Mutating a minibinder against a Marinilactibacillus YokE-like PH domain-containing protein

Target sequence: MKIAITKSALEEAKEKYGNFQAVSGYVEEDKKFFLPLPKYYIVVVDRNNLTLSQLDIKLDEKSVEVISLKNIKSIKVTGRNIRRVSIITKNKTIKLIIKPRVIGIKEYQRKLISKLESLSK

Starting binder sequence: GLAEAMAMMERMFREFVRKVKRPTPKQADDYLLYALMHASMSKGIPEEHIPEAEAFARRVLQELLREQAAAQQQ

The two are predicted to dock like this:
């Protein structure tokens, strides 16, 4: 039974969805209400795209959304520990939470946060 | 570790029952799996101990749901 995101899963996602120097990590939907449960994703960011691979409760891929970076109007990253990310596109606003300390993938979370901060504004 | 993960899940289940007054069986099952995932990613659960953690999670959540139901009947 899968109950954690692994380095292997993140590398597989990079191979599947990323290109040159892609980063990947785990994120959750930033929700106000306790229920329904937040959506959870493996995210892959490369030079051209931000890809959200939505996971089901068993941590298997449920759906994939690819967002070209050129279609992103803004990315804002806030927070000191838990990061809140707001991504504004022409069609919608995507709000995510990134936890920097996830067992087994801390380095991936750090690189993902750094990448998103570099794309901020 | 396992002990920290189990403690975290119990705290999460107490919050769940406090905020969700009459959860459906599906809501409870989904939250249990979410809590197991969250605790594993936050505290770590060795693979050989996953069945024990899941059994603990089911036992604690069911007891809290029974207590909630009993309190609502008064």
């Amino acid at each position: 039974m899968k109950i954690a995101i692994t380095k292997s899963a993140l590398e597989e996602a990079k191979e599947k969805y990323g290109n040159f120097q892609a980063v990947s990590g785990y994120v959750e939907e930033d929700k106000k209400f306790f229920l329904p449960l937040p959506k959870y994703y493996i995210v892959v960011v490369d030079r051209n795209n931000l890809t959200l691979s939505q996971l089901d409760i068993k941590l298997d891929e449920k759906s994939v959304e690819v967002i070209s970076l050129k279609n992103i109007k803004s990315i804002k990253v806030t927070g000191r520990n838990i990061r809140r990310v707001s991504i504004i596109t022409k069609n919608k606003t995507i709000k995510l939470i990134i936890k920097p300390r996830v067992i087994g993938i801390k380095e991936y979370q750090r690189k993902l946060i750094s990448k998103l901060e570099s794309l901020s504004k | 570790g396992l002990a920290e993960a189990m403690a975290m899940m119990e705290r999460m289940f107490r919050e769940f029952v406090r905020k969700v007054k009459r959860p459906t069986p599906k809501q409870a099952d989904d939250y249990l799996l979410y809590a197991l995932m969250h605790a594993s990613m936050s505290k770590g659960i060795p693979e050989e101990h996953i069945p024990e953690a899941e059994a603990f999670a089911r036992r604690v959540l069911q007891e809290l749901l029974r207590e909630q139901a009993a309190a609502q009947q008064q």

The target was a YokE-like PH domain-containing protein from Marinilactibacillus, possibly a single domain of it, and the binder was a helical minibinder of 74 residues. All structures and binding outcomes described here were predicted by computation, and none was measured.

The site consisted mostly of hydrophobic loop residues, together with Y26, E28 and Y40 on the target's strands. In the starting model, the binder's first helix and the following loop gathered around target F34 and L35. Its second helix ran across the site, from target L37 and I57, over Y40 and L59, to V102 and I103, passing the charged residues E28 and K99. Target I3 nestled among side chains from the binder's second and third helices and the loop between them. This design served as the first lead.

1. L36F with E54N was predicted to destabilize the complex. On binder helix 2, F36 lay against target I3 as the leucine had, while on helix 3, N54 gave up the glutamate's faint contact with target M1. Binder M37 and I45 both lost their hold on I3, so the ring may have crowded its neighbours, although the two mutations could not be separated. The starting design remained the current lead.

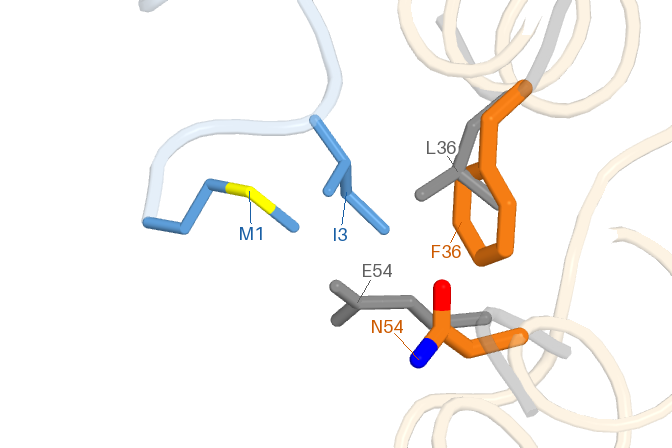
L36F and E54N beside target M1 and I3, with old side chains in gray, new ones in orange and target residues in blue. Each close-up shows one of several predicted models, with close polar atoms joined by dashes; only those that persist from model to model count as bonds in the text.

2. Applied to the current lead, F16I with M41L strongly disfavored predicted binding. F16, on helix 1, had rested on target F34. M41, on helix 2, had reached among target A4, I5, Y26 and V102, its backbone hydrogen-bonded to that of I103. The candidate could not be placed reliably on the target, so there were no new contacts to interpret. Keeping both positions hydrophobic was apparently not enough.

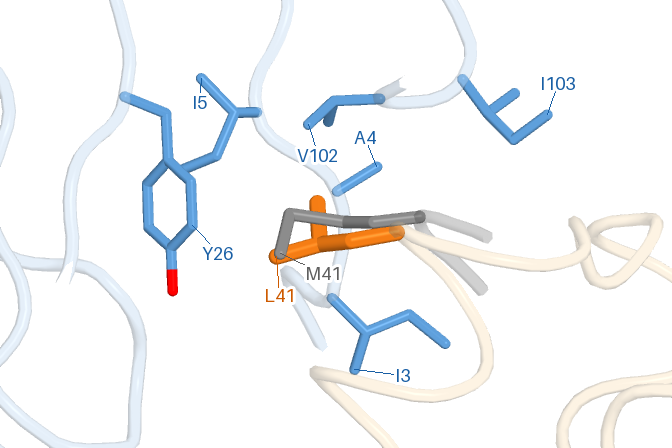
M41L with target I3, A4, I5, Y26, V102 and I103.

3. In the model, E15Y with G44M made the binder much less sticky toward the target. E15, on helix 1, had leaned on target F34, and G44, in the loop after helix 2, had grazed target I103. Again no trustworthy bound arrangement emerged. Glycine permits turns that other residues make poorly, so strain in that loop was one possible cause.

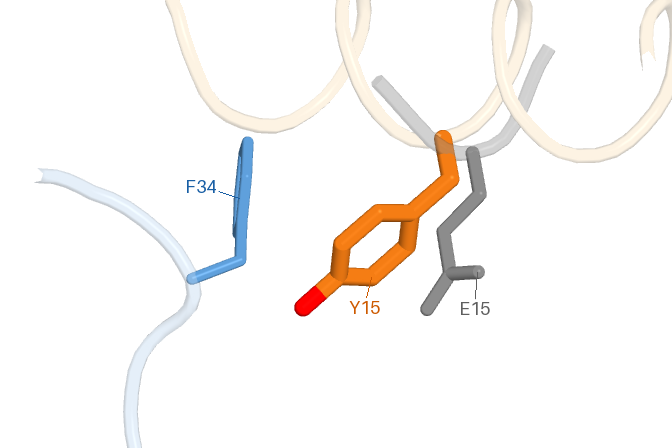
E15Y beside target F34.

4. M37V with S42D was predicted to benefit binding. Both lay on helix 2. The compact valine kept the methionine's contacts with target I3 and L59 but no longer reached Y40. Where S42 had only brushed target I103, D42 formed a salt bridge with K99. Nearby, binder L33 picked up target M1, H38 hydrogen-bonded to target E28, and S40 to the backbone of target I3. In exchange, binder Y34 lost its hydrogen bond to E28, H38 its packing on K99, and M41 its contact with target A4. Either charge pairing or a closer seating of the helix could have explained the gain. This candidate became the current lead, and both mutations were carried forward.

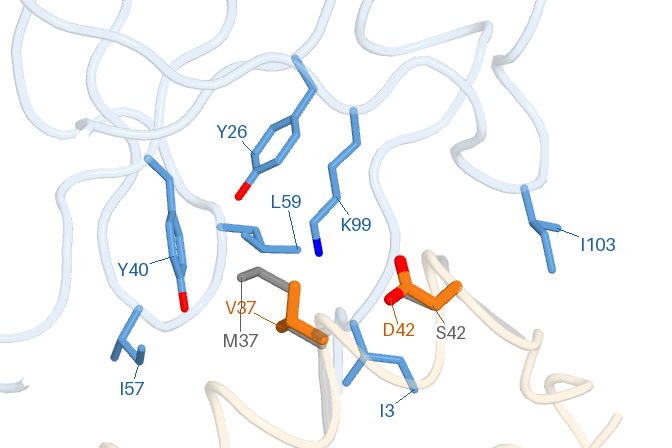
M37V and S42D with target residues including I3, Y40, L59, K99 and I103.

5. For L33M with G44F, the computed result was a large loss of binding relative to the current lead. M33, on helix 2, touched target M1 and I57 just as the leucine had, and F44 turned a glancing contact with target I103 into full packing. The contacts did not explain the loss. Both replacements of G44 had now fared badly, however, consistent with a loop that needed glycine.

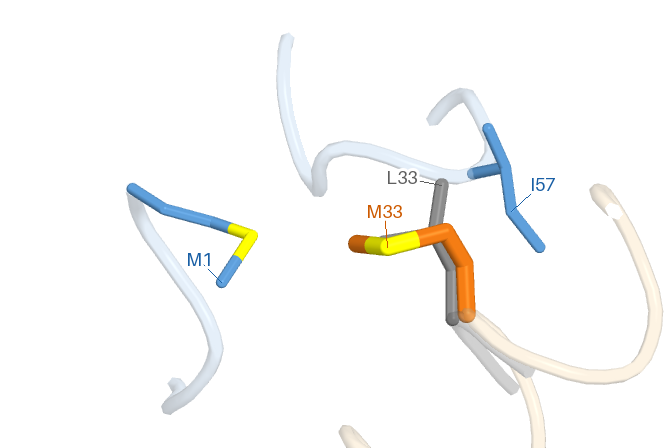
L33M beside target M1 and I57.

6. Y31R with M41R probably impaired binding severely. Y31, on helix 2, had covered target F34 and L37, while M41 had lain against target Y26 and V102. With the arginines in place, the prediction settled on no dependable complex. Burying charge against such nonpolar surfaces is costly, and either mutation might have been enough to cause the loss.

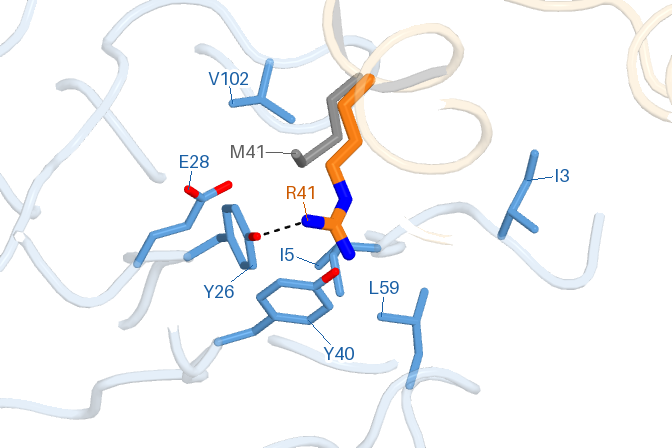
M41R with target residues including I5, Y26, E28 and V102.

7. F16H with L36F greatly destabilized the modelled complex. H16 still met target F34, though with a smaller, more polar ring. F36 pressed on target M1 and I3, which the lead's leucine only skimmed, but binder I45 lost I3 and E15 lost target F34. The I45 change echoed candidate 1, suggesting that a ring at 36 made its contacts at a neighbour's expense.

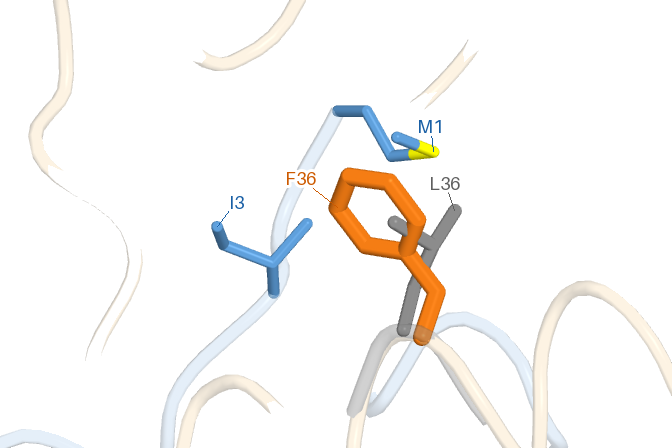
L36F beside target M1 and I3.

8. Introduced into the current lead, Y31F with S40Y was predicted to disfavor binding. F31 preserved the packing on target F34 and L37. The new tyrosine at binder position 40, on helix 2, touched target I3 and A4 but forfeited the serine's hydrogen bond to the I3 backbone. Binder I45 also came off I3, and E15 off target F34. A small hydroxyl side chain plausibly suited this close approach to the target's main chain better.

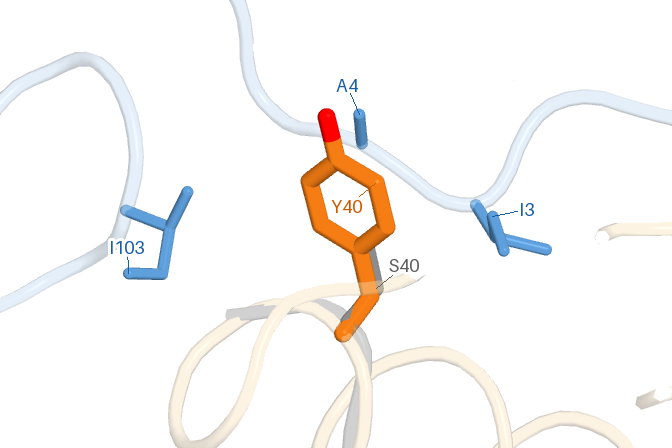
Binder S40Y with target I3, A4 and I103.

9. V37M with K43E left the binder about as sticky as before in the prediction. The restored methionine regained target Y40 and kept L59 but lost I3. Binder L33 let go of target M1, and the hydrogen bond from binder S40 disappeared. Position 43, late in helix 2, hardly reached target I103 with either charge. The tie hinted that D42 had mattered more than V37 in candidate 4, unless E43 was compensating. The current lead was kept.

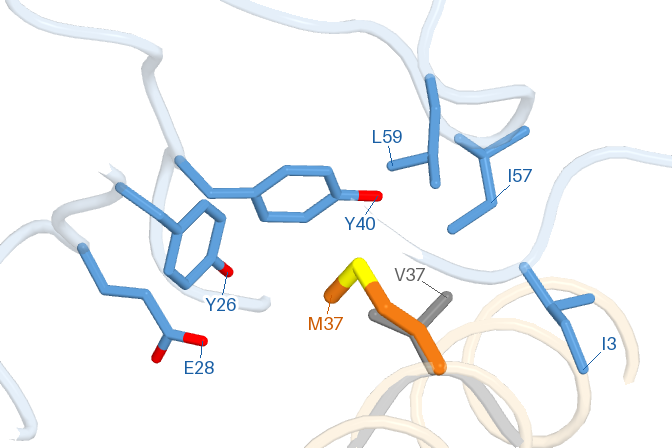
V37M with target residues including I3, Y40 and L59.

10. Q27F with M41W was predicted to be highly detrimental to binding. Early in helix 2, F27 lay on target L35 and L37, where the glutamine had scarcely met L35. W41 retained target Y26, V102 and the backbone hydrogen bond with I103, and only binder E15's contact with target F34 was lost. These contacts gave little reason for so large a drop. Still, leucine, arginine and tryptophan at 41 had all accompanied large losses, suggesting a preference for slender, nonpolar methionine.

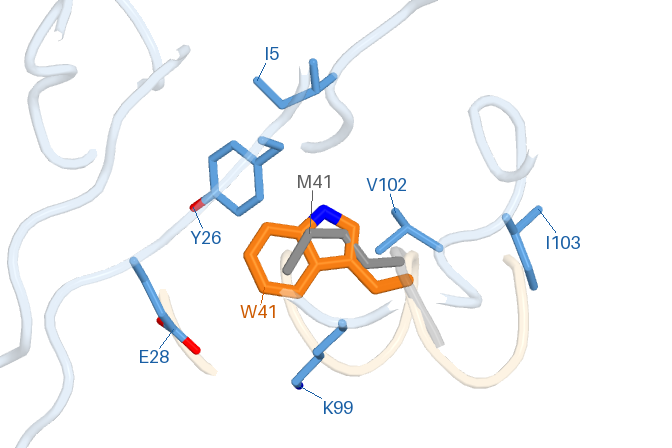
M41W with target residues including Y26, V102 and I103.

11. With K19V and Y34E, computed binding fell far below that of the current lead. V19, on helix 1, kept the lysine's contact with target F34. In the middle of helix 2, E34 hydrogen-bonded to target Y40 and touched I57, but abandoned the tyrosine's packing on L37 and P38. Helix 1 seemed to shift: binder M8 and M12 found target F33, and M12 also L37, while binder F16 and V20 lost target F34, and V20 also L35. The tyrosine ring may have helped hold that target loop in register.

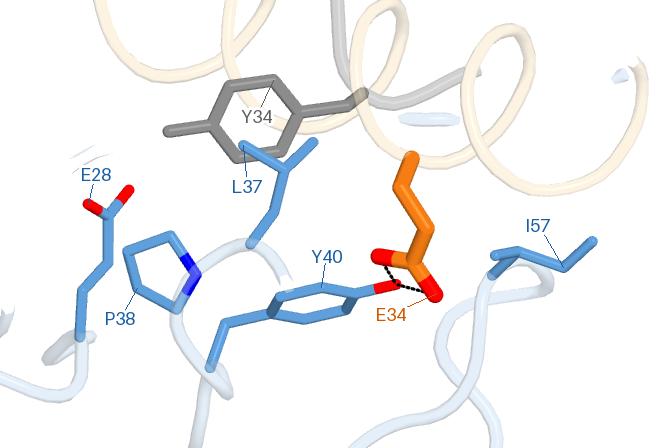
Binder Y34E with target E28, L37, P38, Y40 and I57.

12. E15Y with L36M made little difference to predicted binding. Y15 rested on target F34 as the glutamate had, and M36 settled onto target M1 and I3 without dislodging its neighbours, perhaps because its unbranched chain could adapt. The tolerance of E15Y here pointed toward G44M as the likelier problem in candidate 3. Neither mutation was carried forward.

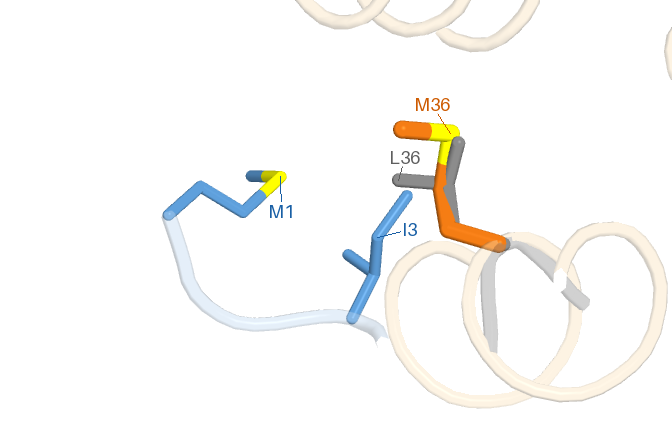
L36M beside target M1 and I3.

13. The predicted outcome of Q27V with L36I was a less stable complex. V27 stayed at the fringe of target L35, like the glutamine. I36 engaged target I3 more fully than the leucine had, but binder V37 lost I3 and L33 lost target M1. Both new residues were β-branched, a shape that helices accommodate less readily, so the cost could have come from helix 2 itself or from the disturbed packing.

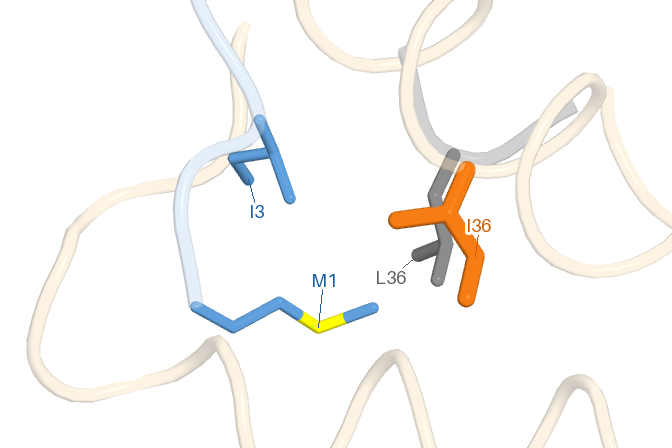
L36I beside target M1 and I3.

14. Applied to the current lead, V20K with D30R disfavored binding in the model. In the loop after helix 1, K20 kept target L35 but lost the valine's contact with F34. Position 30, on helix 2, remained only marginally in touch with target L37 and I57. Thinner hydrophobic cover on F34 was a reasonable explanation, though the added positive charge could also have contributed.

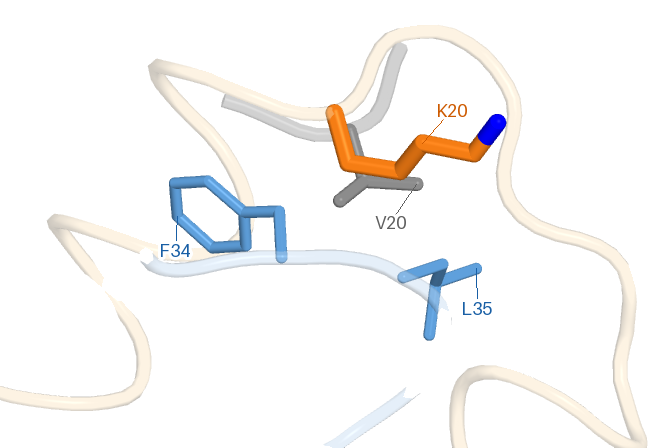
V20K beside target F34 and L35.

15. L36F with I50L was expected to render the binder far less sticky. F36 again lay against target M1 and I3, and L50, on helix 3, maintained the isoleucine's contact with I3. Binder I45 lost I3 once more. That change had accompanied L36F with every partner mutation, which strengthened the case for crowding without settling how much L50 contributed.

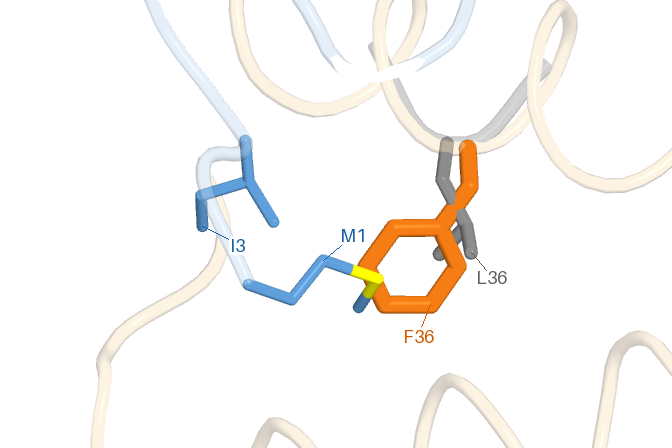
L36F with target M1 and I3.

16. L33Y with H38K was predicted to be beneficial for binding. Y33 kept the leucine's contacts with target M1 and I57, extended to I3 and K58, and hydrogen-bonded to the backbone of K2. Further along helix 2, K38 replaced the histidine's hydrogen bond to target E28 with packing and a salt bridge. It also came close to the like charge of target K99, which binder D42 may have offset. Binder L36 and I50 both gained packing on target M1. Either mutation could have driven the improvement, and both were carried forward in the new lead.

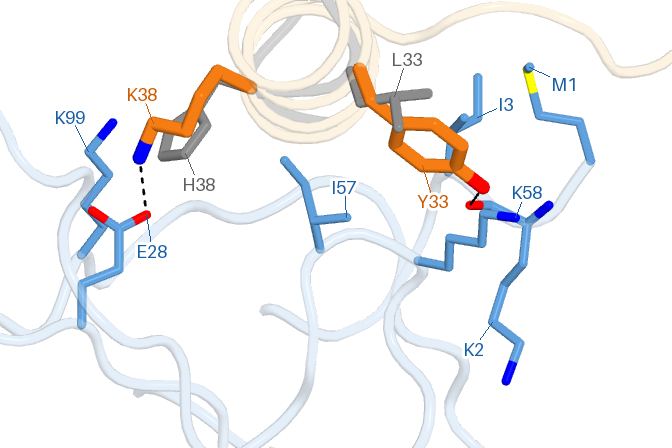
L33Y and H38K with target M1, K2, I3, E28, I57, K58 and K99.

17. For Y34W with L36I, the result was a loss of predicted binding relative to the current lead. W34 covered target L37, P38 and Y40, as the tyrosine had. I36 traded the leucine's contact with target M1 for I3, while binder Y33 lost I3 and E15 lost target F34. As in candidate 13, isoleucine seemed to compete with a neighbour for I3, though a cost from the larger ring could not be excluded.

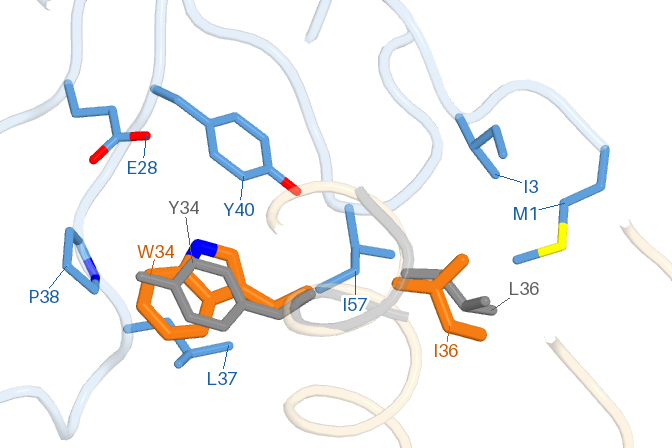
Y34W and L36I with target residues including M1, I3, L37, P38 and Y40.

18. Y33L with V37M was predicted to impair binding. Of the tyrosine's partners, L33 retained only target I57, while M37 added target Y40 to I3 and L59. Binder Y34 regained its hydrogen bond to target E28, and M41 its contact with target A4, but L36 and I50 lost target M1 and S40 lost its bond to the I3 backbone. Since V37M had been tolerated in candidate 9, removing the tyrosine was the likelier cause. The current lead stood.

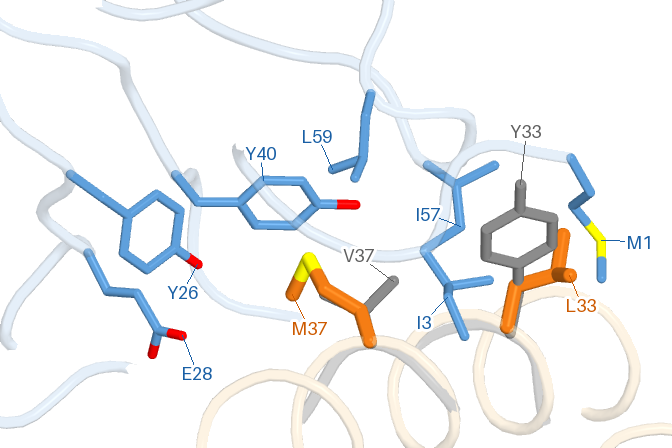
Y33L and V37M with target residues including M1, I3, Y40, I57 and L59.

The best design overall was candidate 16, which carried L33Y, M37V, H38K and S42D. Its predicted binding was far better than that of the starting design, and its interface was modelled with confidence.

Final binder sequence: GLAEAMAMMERMFREFVRKVKRPTPKQADDYLYYALVKASMDKGIPEEHIPEAEAFARRVLQELLREQAAAQQQ

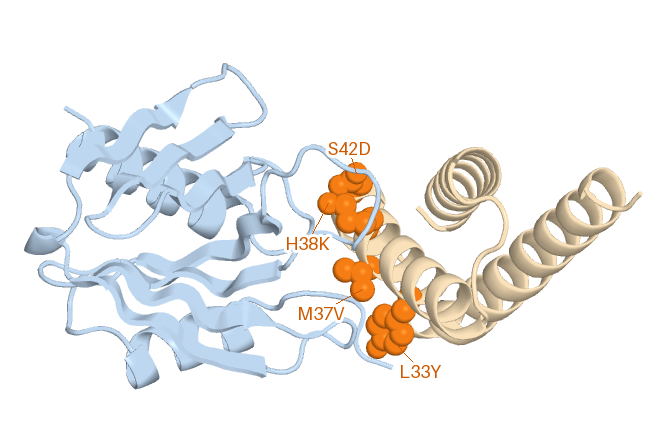
The final complex, with the target in pale blue, the binder in pale orange and side chains that differ from the start as orange spheres.

The predictions favored a binder whose second helix carried most of the interface, combining hydrophobic packing with well-placed polar groups. Because mutations came in pairs, preferences at single positions remained inferences. At the target's N-terminus, the favored arrangement had tyrosine at binder position 33 and serine at 40, each hydrogen-bonded to the target backbone, with I45 and I50 closing around target I3. Valine or methionine at 37 served against target L59. Lysine at 38 and aspartate at 42 complemented target E28 and K99, and methionine at 41 suited target Y26 and V102. The target loop from F34 to P38 was best covered by aromatic residues at binder positions 16, 31 and 34 and valine at 20.

The predictions argued against replacing binder M41 or G44, putting charge at 20, 31 or 34, or placing a bulky ring at 40. At 36 they favored leucine or methionine over phenylalanine or isoleucine. Extra hydrophobic contact alone did not reliably improve predicted binding, particularly around target I3, where one side chain's gain was often its neighbour's loss.